Client: The target is a PqqD family protein from Prevotellaceae.

Target sequence: MNSLKIENMGNKYNYENVLGEIACYIAKECNLTPSEAVGVVMNDDCTDAVIEEIQKSDKIDIEALASRYLTEELC

Starting binder: QAREYIVKGYSHEEIIAMIRREISWGERVARENPDDEKAEFLREFIKLLKESLAEVEAGKPVSPQTLRAMRLAGFFIRSIFERAKEIRRRAAQ

Predicted structure:
């Protein structure tokens, strides 16, 4: 059970995988519909900062990254 | 104007084919795995891709949002597909 682990650093396709996990997390934690959660991770306003953090990290913390979306007022 | 649709060496028609293939794969995976918790997310991305496909077929350029939706759909497709494989593997033992 390691769906939260992203180990392929530097691969641009990995950040979309992380965004997918973020969508699932946000839906569960904030009681959002899938449509609402998808809208959050499709929003460009906060995604660039999340992508930059993913590209700098050896390990990905989905909960911490999702909190950025929520702190950006659900970007 | 058709050249504005080209993304890194793909023609407009190749992009349309890629979107159609992703939709077809996504629909099959969601249909075969209706109880998977990620199936509803996959259906939402399929809906977005169908809207994008209609726009691209009408001559609009491929947007960054369309590319993101394709990649995210791919993630959900693979996640569900691999989970379904693991379930069948465990059941066969």
């Amino acid at each position: 059970m390691n769906s939260l682990k992203i180990e392929n650093m530097g691969n641009k396709y990995n950040y979309e995988n992380v965004l997918g996990e973020i969508a699932c997390y946000i839906a569960k934690e904030c009681n959002l519909t899938p449509s609402e959660a998808v809208g959050v991770v499709m929003n460009d306003d906060c995604t660039d900062a999340v992508i930059e953090e993913i590209q700098k990290s050896d390990k990905i913390d989905i909960e911490a990254l999702a909190s950025r979306y929520l702190t950006e007022e659900l970007c | 104007q058709a050249r504005e649709y080209i993304v890194k060496g793909y023609s407009h028609e190749e992009i349309i084919a890629m979107i159609r293939r992703e939709i077809s794969w996504g629909e099959r995976v969601a249909r075969e795995n209706p109880d998977d918790e990620k199936a509803e997310f996959l259906r939402e991305f399929i809906k977005l891709l169908k809207e994008s496909l209609a726009e691209v077929e009408a001559g609009k350029p491929v947007s960054p949002q369309t590319l993101r939706a394709m990649r995210l759909a791919g993630f959900f497709i693979r996640s569900i597909f691999e989970r379904a494989k693991e379930i069948r593997r465990r059941a066969a033992q």

Consultant: Every structure and every effect on binding here is a computed prediction, not a measurement.

Client: Binder R68, on helix 4, hydrogen-bonds to the target's T47 and the backbone of V41 and M42, and forms a salt bridge with D44. Would the R68->E variant bind better or worse than the start?

Consultant: Far worse, by prediction, with no reliable bound arrangement. Glutamate cannot donate those hydrogen bonds, and target D44 probably repels it.

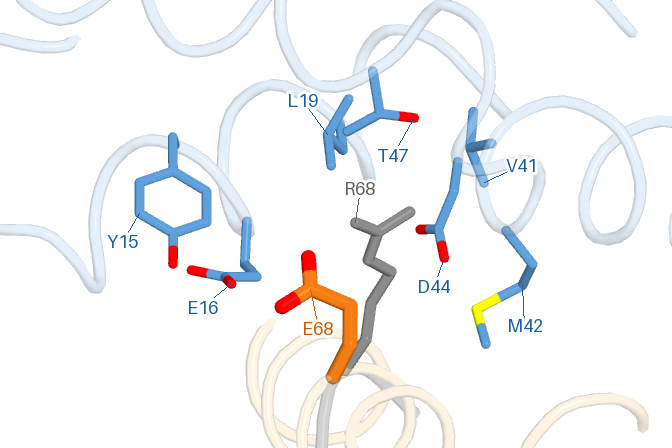
R68->E, with the old side chain in gray, the new one in orange, and target residues including V41, M42, D44 and T47 in blue. Dashes in these pictures mark polar contacts in a single prediction; only those that persist from model to model count as bonds in the text.

Client: Binder L72, also on helix 4, rests against target E16 and L19. Is complex formation favoured or disfavoured by L72->I?

Consultant: Neither; it is predicted to be about the same. Isoleucine touches the same residues, probably because it is similarly sized and nonpolar. The binder shifts, trading some polar contacts for others, and the swap is not kept.

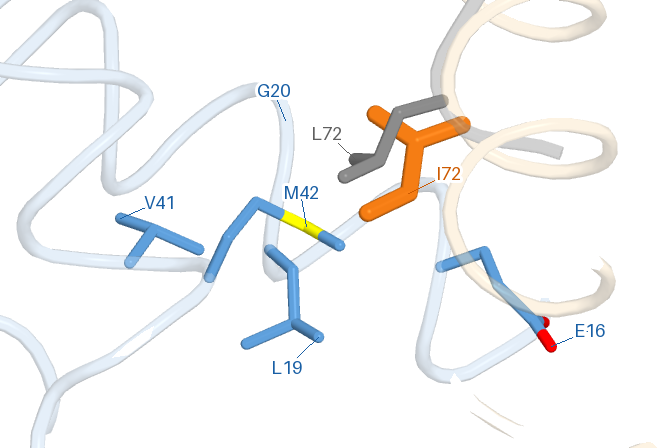
L72->I beside target E16, L19 and M42.

Client: Binder L48, on helix 3, lies against target M42, as does R68. Is L48->Y + R68->P likely to harm binding?

Consultant: Yes, it is predicted to be harmful, and the binder's placement becomes uncertain. Proline removes arginine's hydrogen bonds and may distort helix 4, but the tyrosine could share the blame.

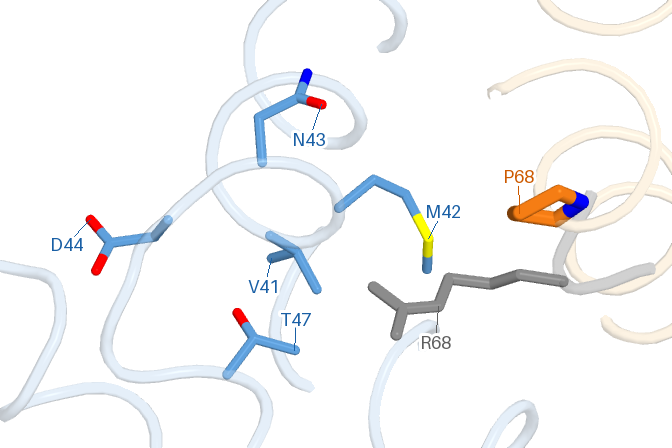
R68->P near target V41, M42, D44 and T47.

Client: Binder R78, on helix 4, hydrogen-bonds to target N17. What happens to binding with R78->L?

Consultant: Predicted binding stays about level. Leucine makes no lasting target contact, and binder R68 loses some polar links. The bond to N17 seems dispensable, and the start remains the best design so far.

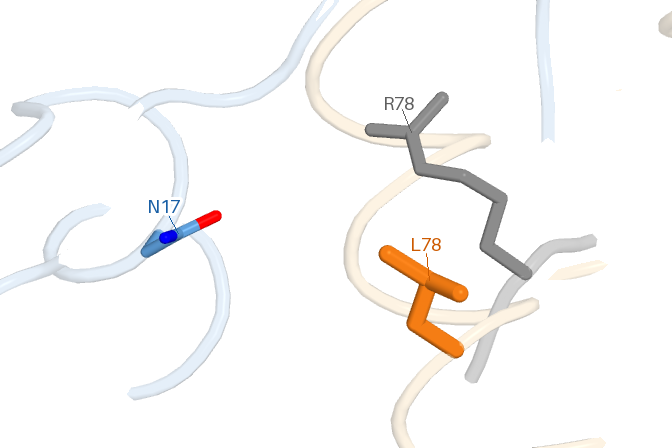
R78->L with target N17.

Client: Binder R3, on helix 1, and W25, on helix 2, have no consistent target contact. Would R3->E + W25->E bind better or worse?

Consultant: Better, in the prediction, so both swaps carry forward. E3 touches target Y15, while E25 finds no steady partner. Binder E44 gains a hydrogen bond to target S35 and binder A69 meets target M42, though R68 loses its bridge to target D44. Neither swap can be credited alone.

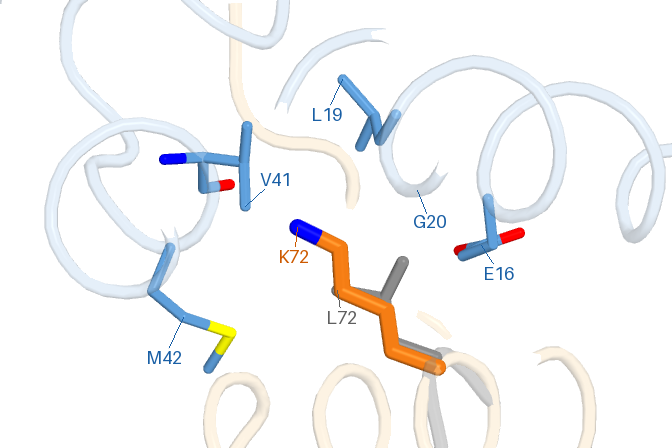
R3->E near target Y15 and E16.

Client: Binder L72 sits against target L19 and, in the starting design, E16.

Consultant: That position needs its turn in the proper order: L72->K is made on the starting design, before R3->E + W25->E.

Client: Then is complex formation favoured or disfavoured by L72->K, compared with the start?

Consultant: Strongly disfavoured in the prediction, with no dependable placement. Since isoleucine is tolerated, the likely problem is a charge in a nonpolar contact. The best design so far is the one with E3 and E25.

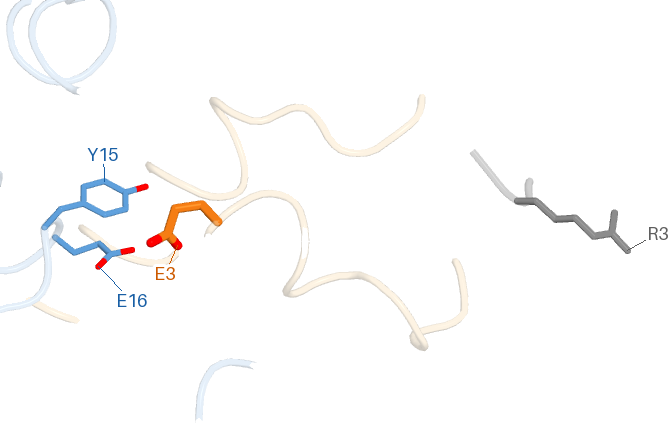
R3->E near target Y15 and E16, with the old binder laid onto the new pose.

Client: Binder R68 still bonds to target V41, M42 and T47, while F75, on helix 4, covers target N17, G20 and E21. Is R68->F + F75->H likely to be harmful?

Consultant: Yes, severely, by prediction; no convincing complex forms. Phenylalanine cannot supply arginine's hydrogen bonds, and histidine offers a smaller, more polar ring. Either or both could be responsible.

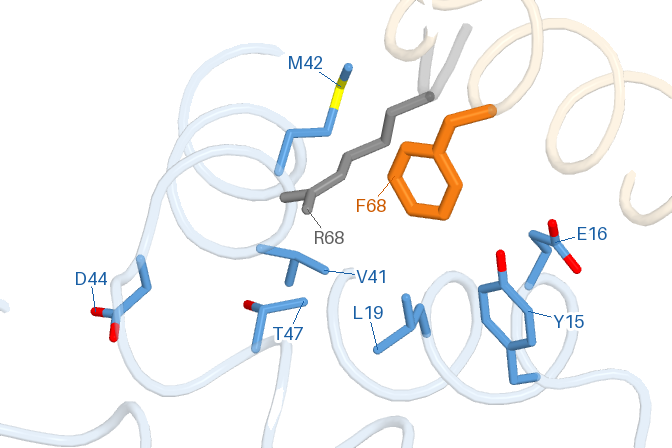
R68->F among target V41, M42, D44 and T47.

Client: Binder A2, on helix 1, touches target I6, and F76, on helix 4, lies over target G20 and C24. What happens with A2->L + F76->W?

Consultant: Predicted binding deteriorates sharply, and the binder has no settled position. Both swaps add bulk, so crowding is plausible, but their effects cannot be separated.

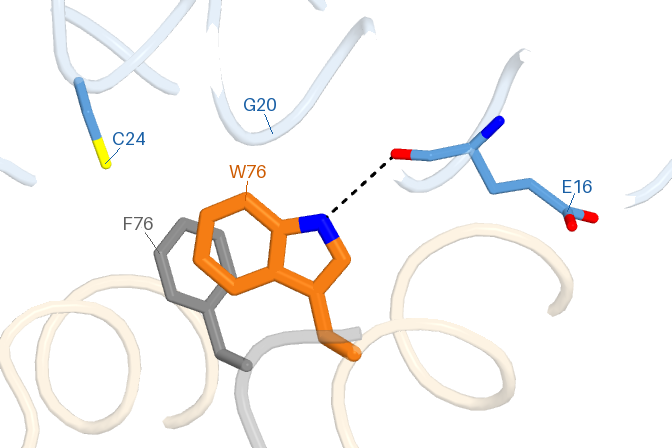
F76->W beside target E16, G20 and C24.

Client: Binder K38, on helix 3, forms a salt bridge with target E21 and touches C24. Would K38->W bind better or worse than the best design so far?

Consultant: Worse, as modelled. Tryptophan still reaches C24 but cannot pair with E21. The binder shifts, and its L48 and A69 lose touch with target M42, suggesting that the salt bridge helps align the interface.

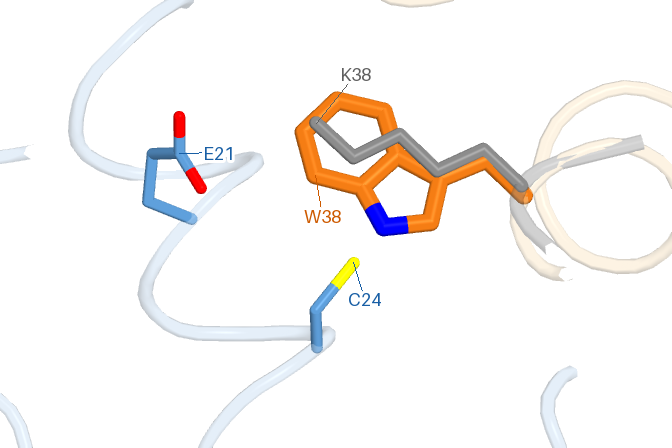
K38->W with target E21 and C24.

Client: On helix 4, binder R71 leans on target E16, and L72 on target L19. Is complex formation favoured or disfavoured by R71->A + L72->H?

Consultant: Heavily disfavoured, by prediction, with no trustworthy arrangement. Alanine removes a positive charge beside an acidic residue, and histidine brings polarity to a nonpolar contact; both may matter.

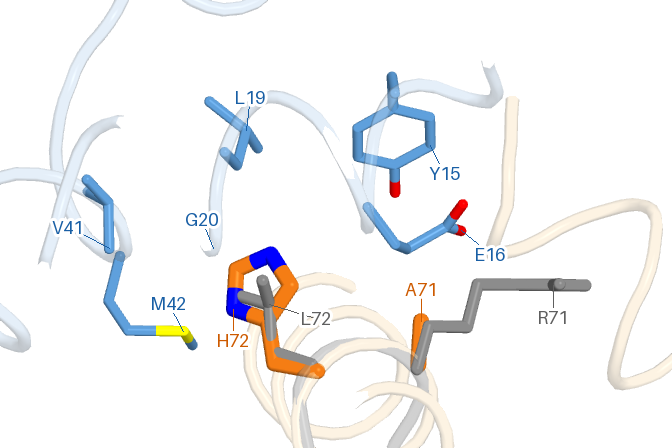
R71->A + L72->H near target Y15, E16 and L19.

Client: With those same contacts to target E16 and L19 in play, is R71->Y + L72->H likely to be harmful?

Consultant: Yes, a large loss is predicted, again without a clear placement. The shared histidine is a natural suspect, but both variants also remove R71, so the cause stays open.

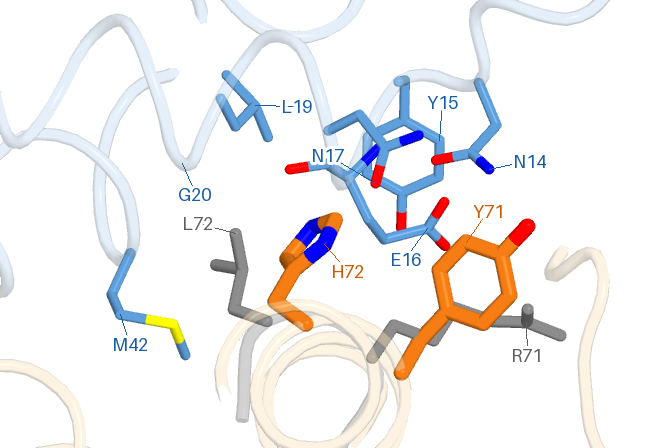
R71->Y + L72->H near target Y15, E16, N17 and L19.

Client: What happens when the binder carries F76->I, replacing the ring over target G20 and C24?

Consultant: Modelled binding falls steeply, and the complex is poorly defined. Glycine has no side chain, so G20 probably leaves a shallow surface that a flat ring covers better than branched isoleucine.

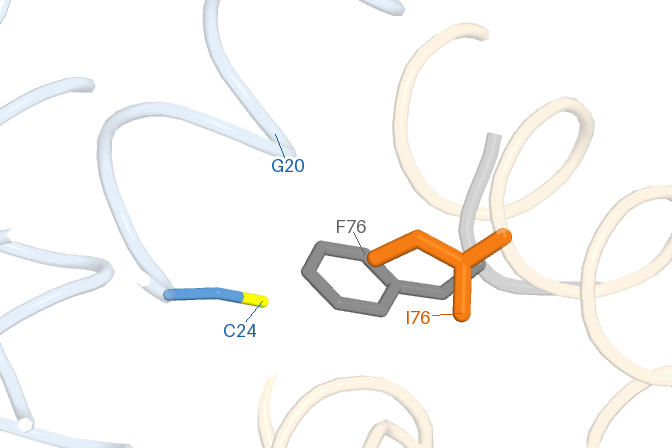
F76->I with target G20 and C24.

Client: Binder R68 bonds around target M42 and T47, and F75 covers target N17, G20 and E21. Would R68->Y + F75->P bind better or worse?

Consultant: Far worse is the prediction, with no credible bound position. Tyrosine lacks arginine's charge, while proline removes an aromatic contact and may kink helix 4. Their separate costs are unknown.

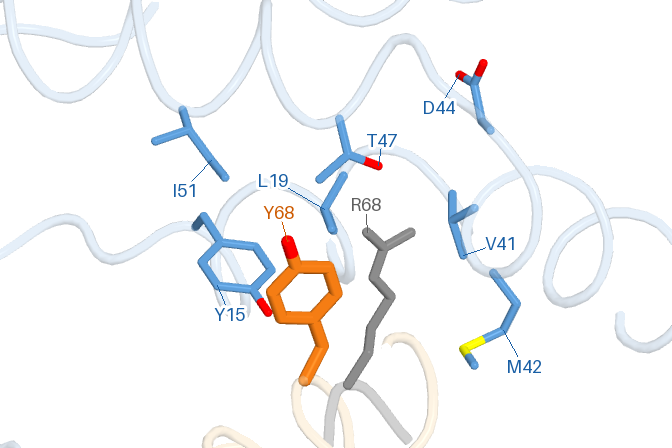
R68->Y among target V41, M42, D44 and T47.

Client: Is complex formation favoured or disfavoured by F76->V, at the contact with target G20 and C24?

Consultant: Strongly disfavoured, as computed, and the binder cannot be placed reliably. Valine is branched like isoleucine and shorter still, suggesting that being nonpolar is not enough here.

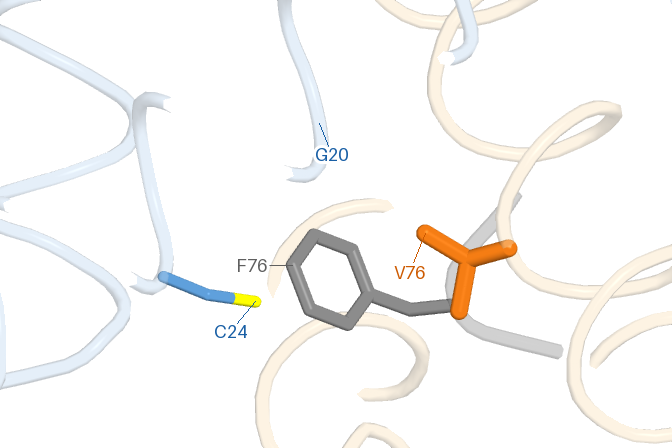
F76->V beside target G20 and C24.

Client: Binder Q65, on helix 4, rests on target M42. Is Q65->R likely to be harmful?

Consultant: No, it is predicted to be highly beneficial, and it carries forward. Arginine keeps that contact and adds hydrogen bonds to the target's M42 backbone and N43, which probably explains the gain. Binder F75 also reaches target E16, although R68 loses its bond to target V41 and A69 leaves M42.

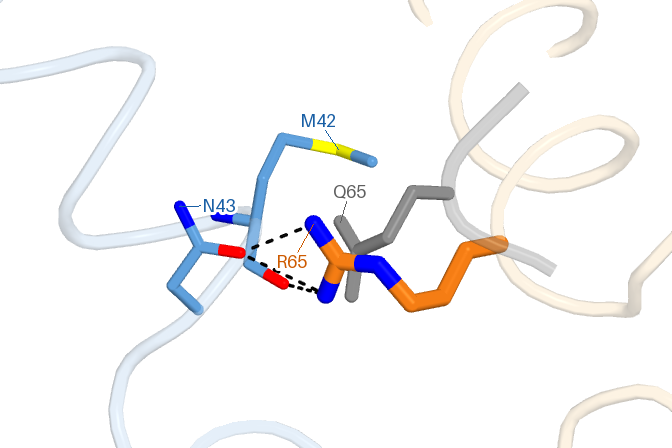
Q65->R with target M42 and N43.

Client: Binder L67, on helix 4, has no regular contact with the target. What happens with L67->V?

Consultant: Predicted binding improves, and the swap is kept. Valine has no steady target contact either, and binder M18 loses touch with target L4. The contacts do not explain this gain.

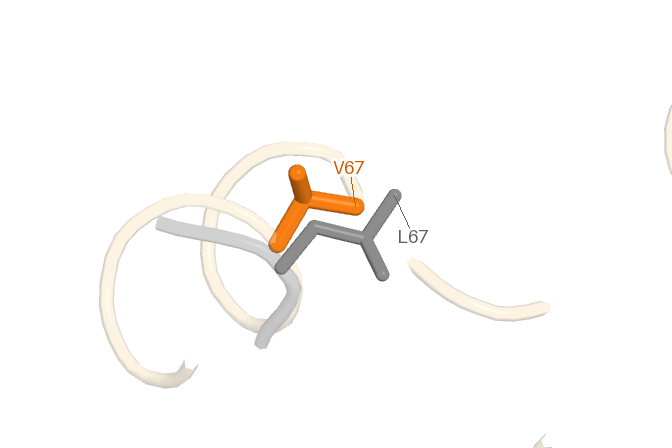
L67->V, with no target residue close enough to be drawn.

Client: Binder E44, on helix 3, hydrogen-bonds to target S35 and lies against V38. Would E44->N bind better or worse than the best design so far?

Consultant: Far worse, by prediction, with no well-defined complex. Asparagine is shorter and uncharged, so it may fail to reach S35 or bond to it as well.

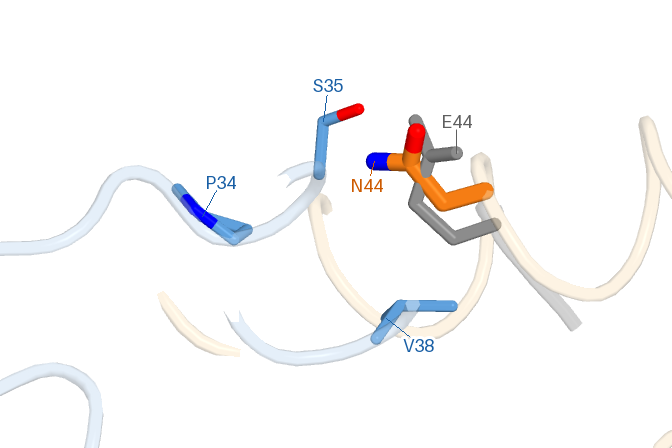
E44->N near target P34, S35 and V38.

Client: Binder R68 now bonds to the target's M42 backbone, touches T47 and forms a salt bridge with D48. Is complex formation favoured or disfavoured by R68->E in this setting?

Consultant: Strongly disfavoured, as modelled. Glutamate hydrogen-bonds to target Y15 instead, and binder R65, R71 and R78 each lose contact with a target partner in some form. The acidic surroundings probably call for a positive charge, even with R65 nearby.

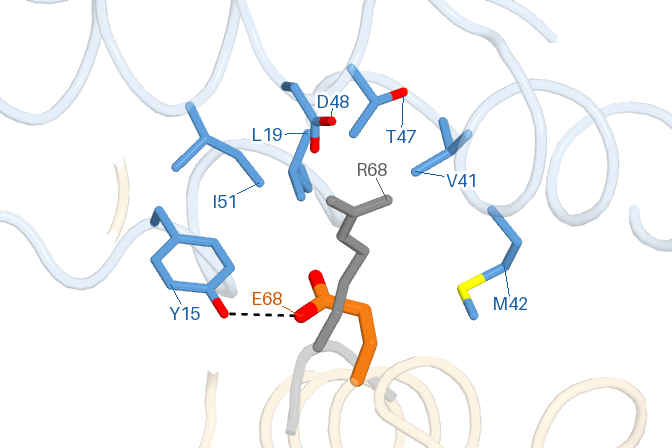
R68->E among target Y15, M42, T47 and D48.

Client: Which design is best overall?

Consultant: The one with R3->E + W25->E + Q65->R + L67->V, predicted to bind far better than the start, with a confidently modelled interface.

Its sequence: QAEEYIVKGYSHEEIIAMIRREISEGERVARENPDDEKAEFLREFIKLLKESLAEVEAGKPVSPRTVRAMRLAGFFIRSIFERAKEIRRRAAQ

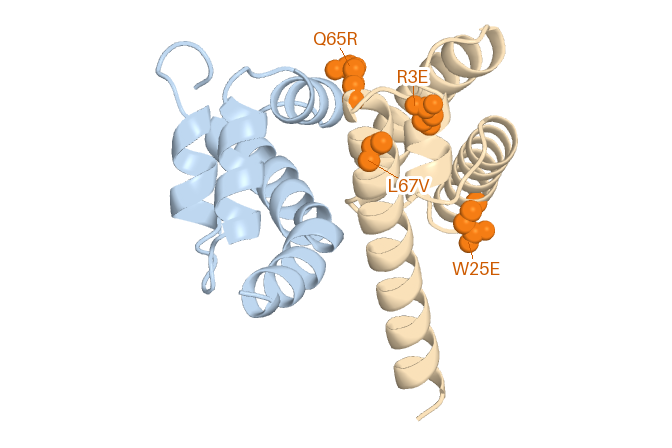
The whole final complex, with the target in pale blue, the binder in pale orange and side chains that differ from the start as orange spheres.

Client: What does this target want from a binder?

Consultant: The predictions favour a nonpolar centre on binder helices 3 and 4. F41 covers target A23, C24, A27 and P34, F45 and L48 meet target M42, and F75 and F76 lie over target G20. Position 76 does best with phenylalanine, while 72 accepts leucine or isoleucine against target L19.

Around that centre, they favour long, charged binder side chains: arginines at 65 and 68 for the target's M42 backbone, N43 and D48, lysine at 38 for target E21, and glutamate at 44 for target S35. Binder R71 and R78 pair with target E16, though R78 appears replaceable in the starting design.

They argue against a negative charge at 68, lysine at 72, small branched residues at 76, tryptophan at 38 and asparagine at 44. Proline in helix 4 also looks risky, though it appears only alongside other swaps.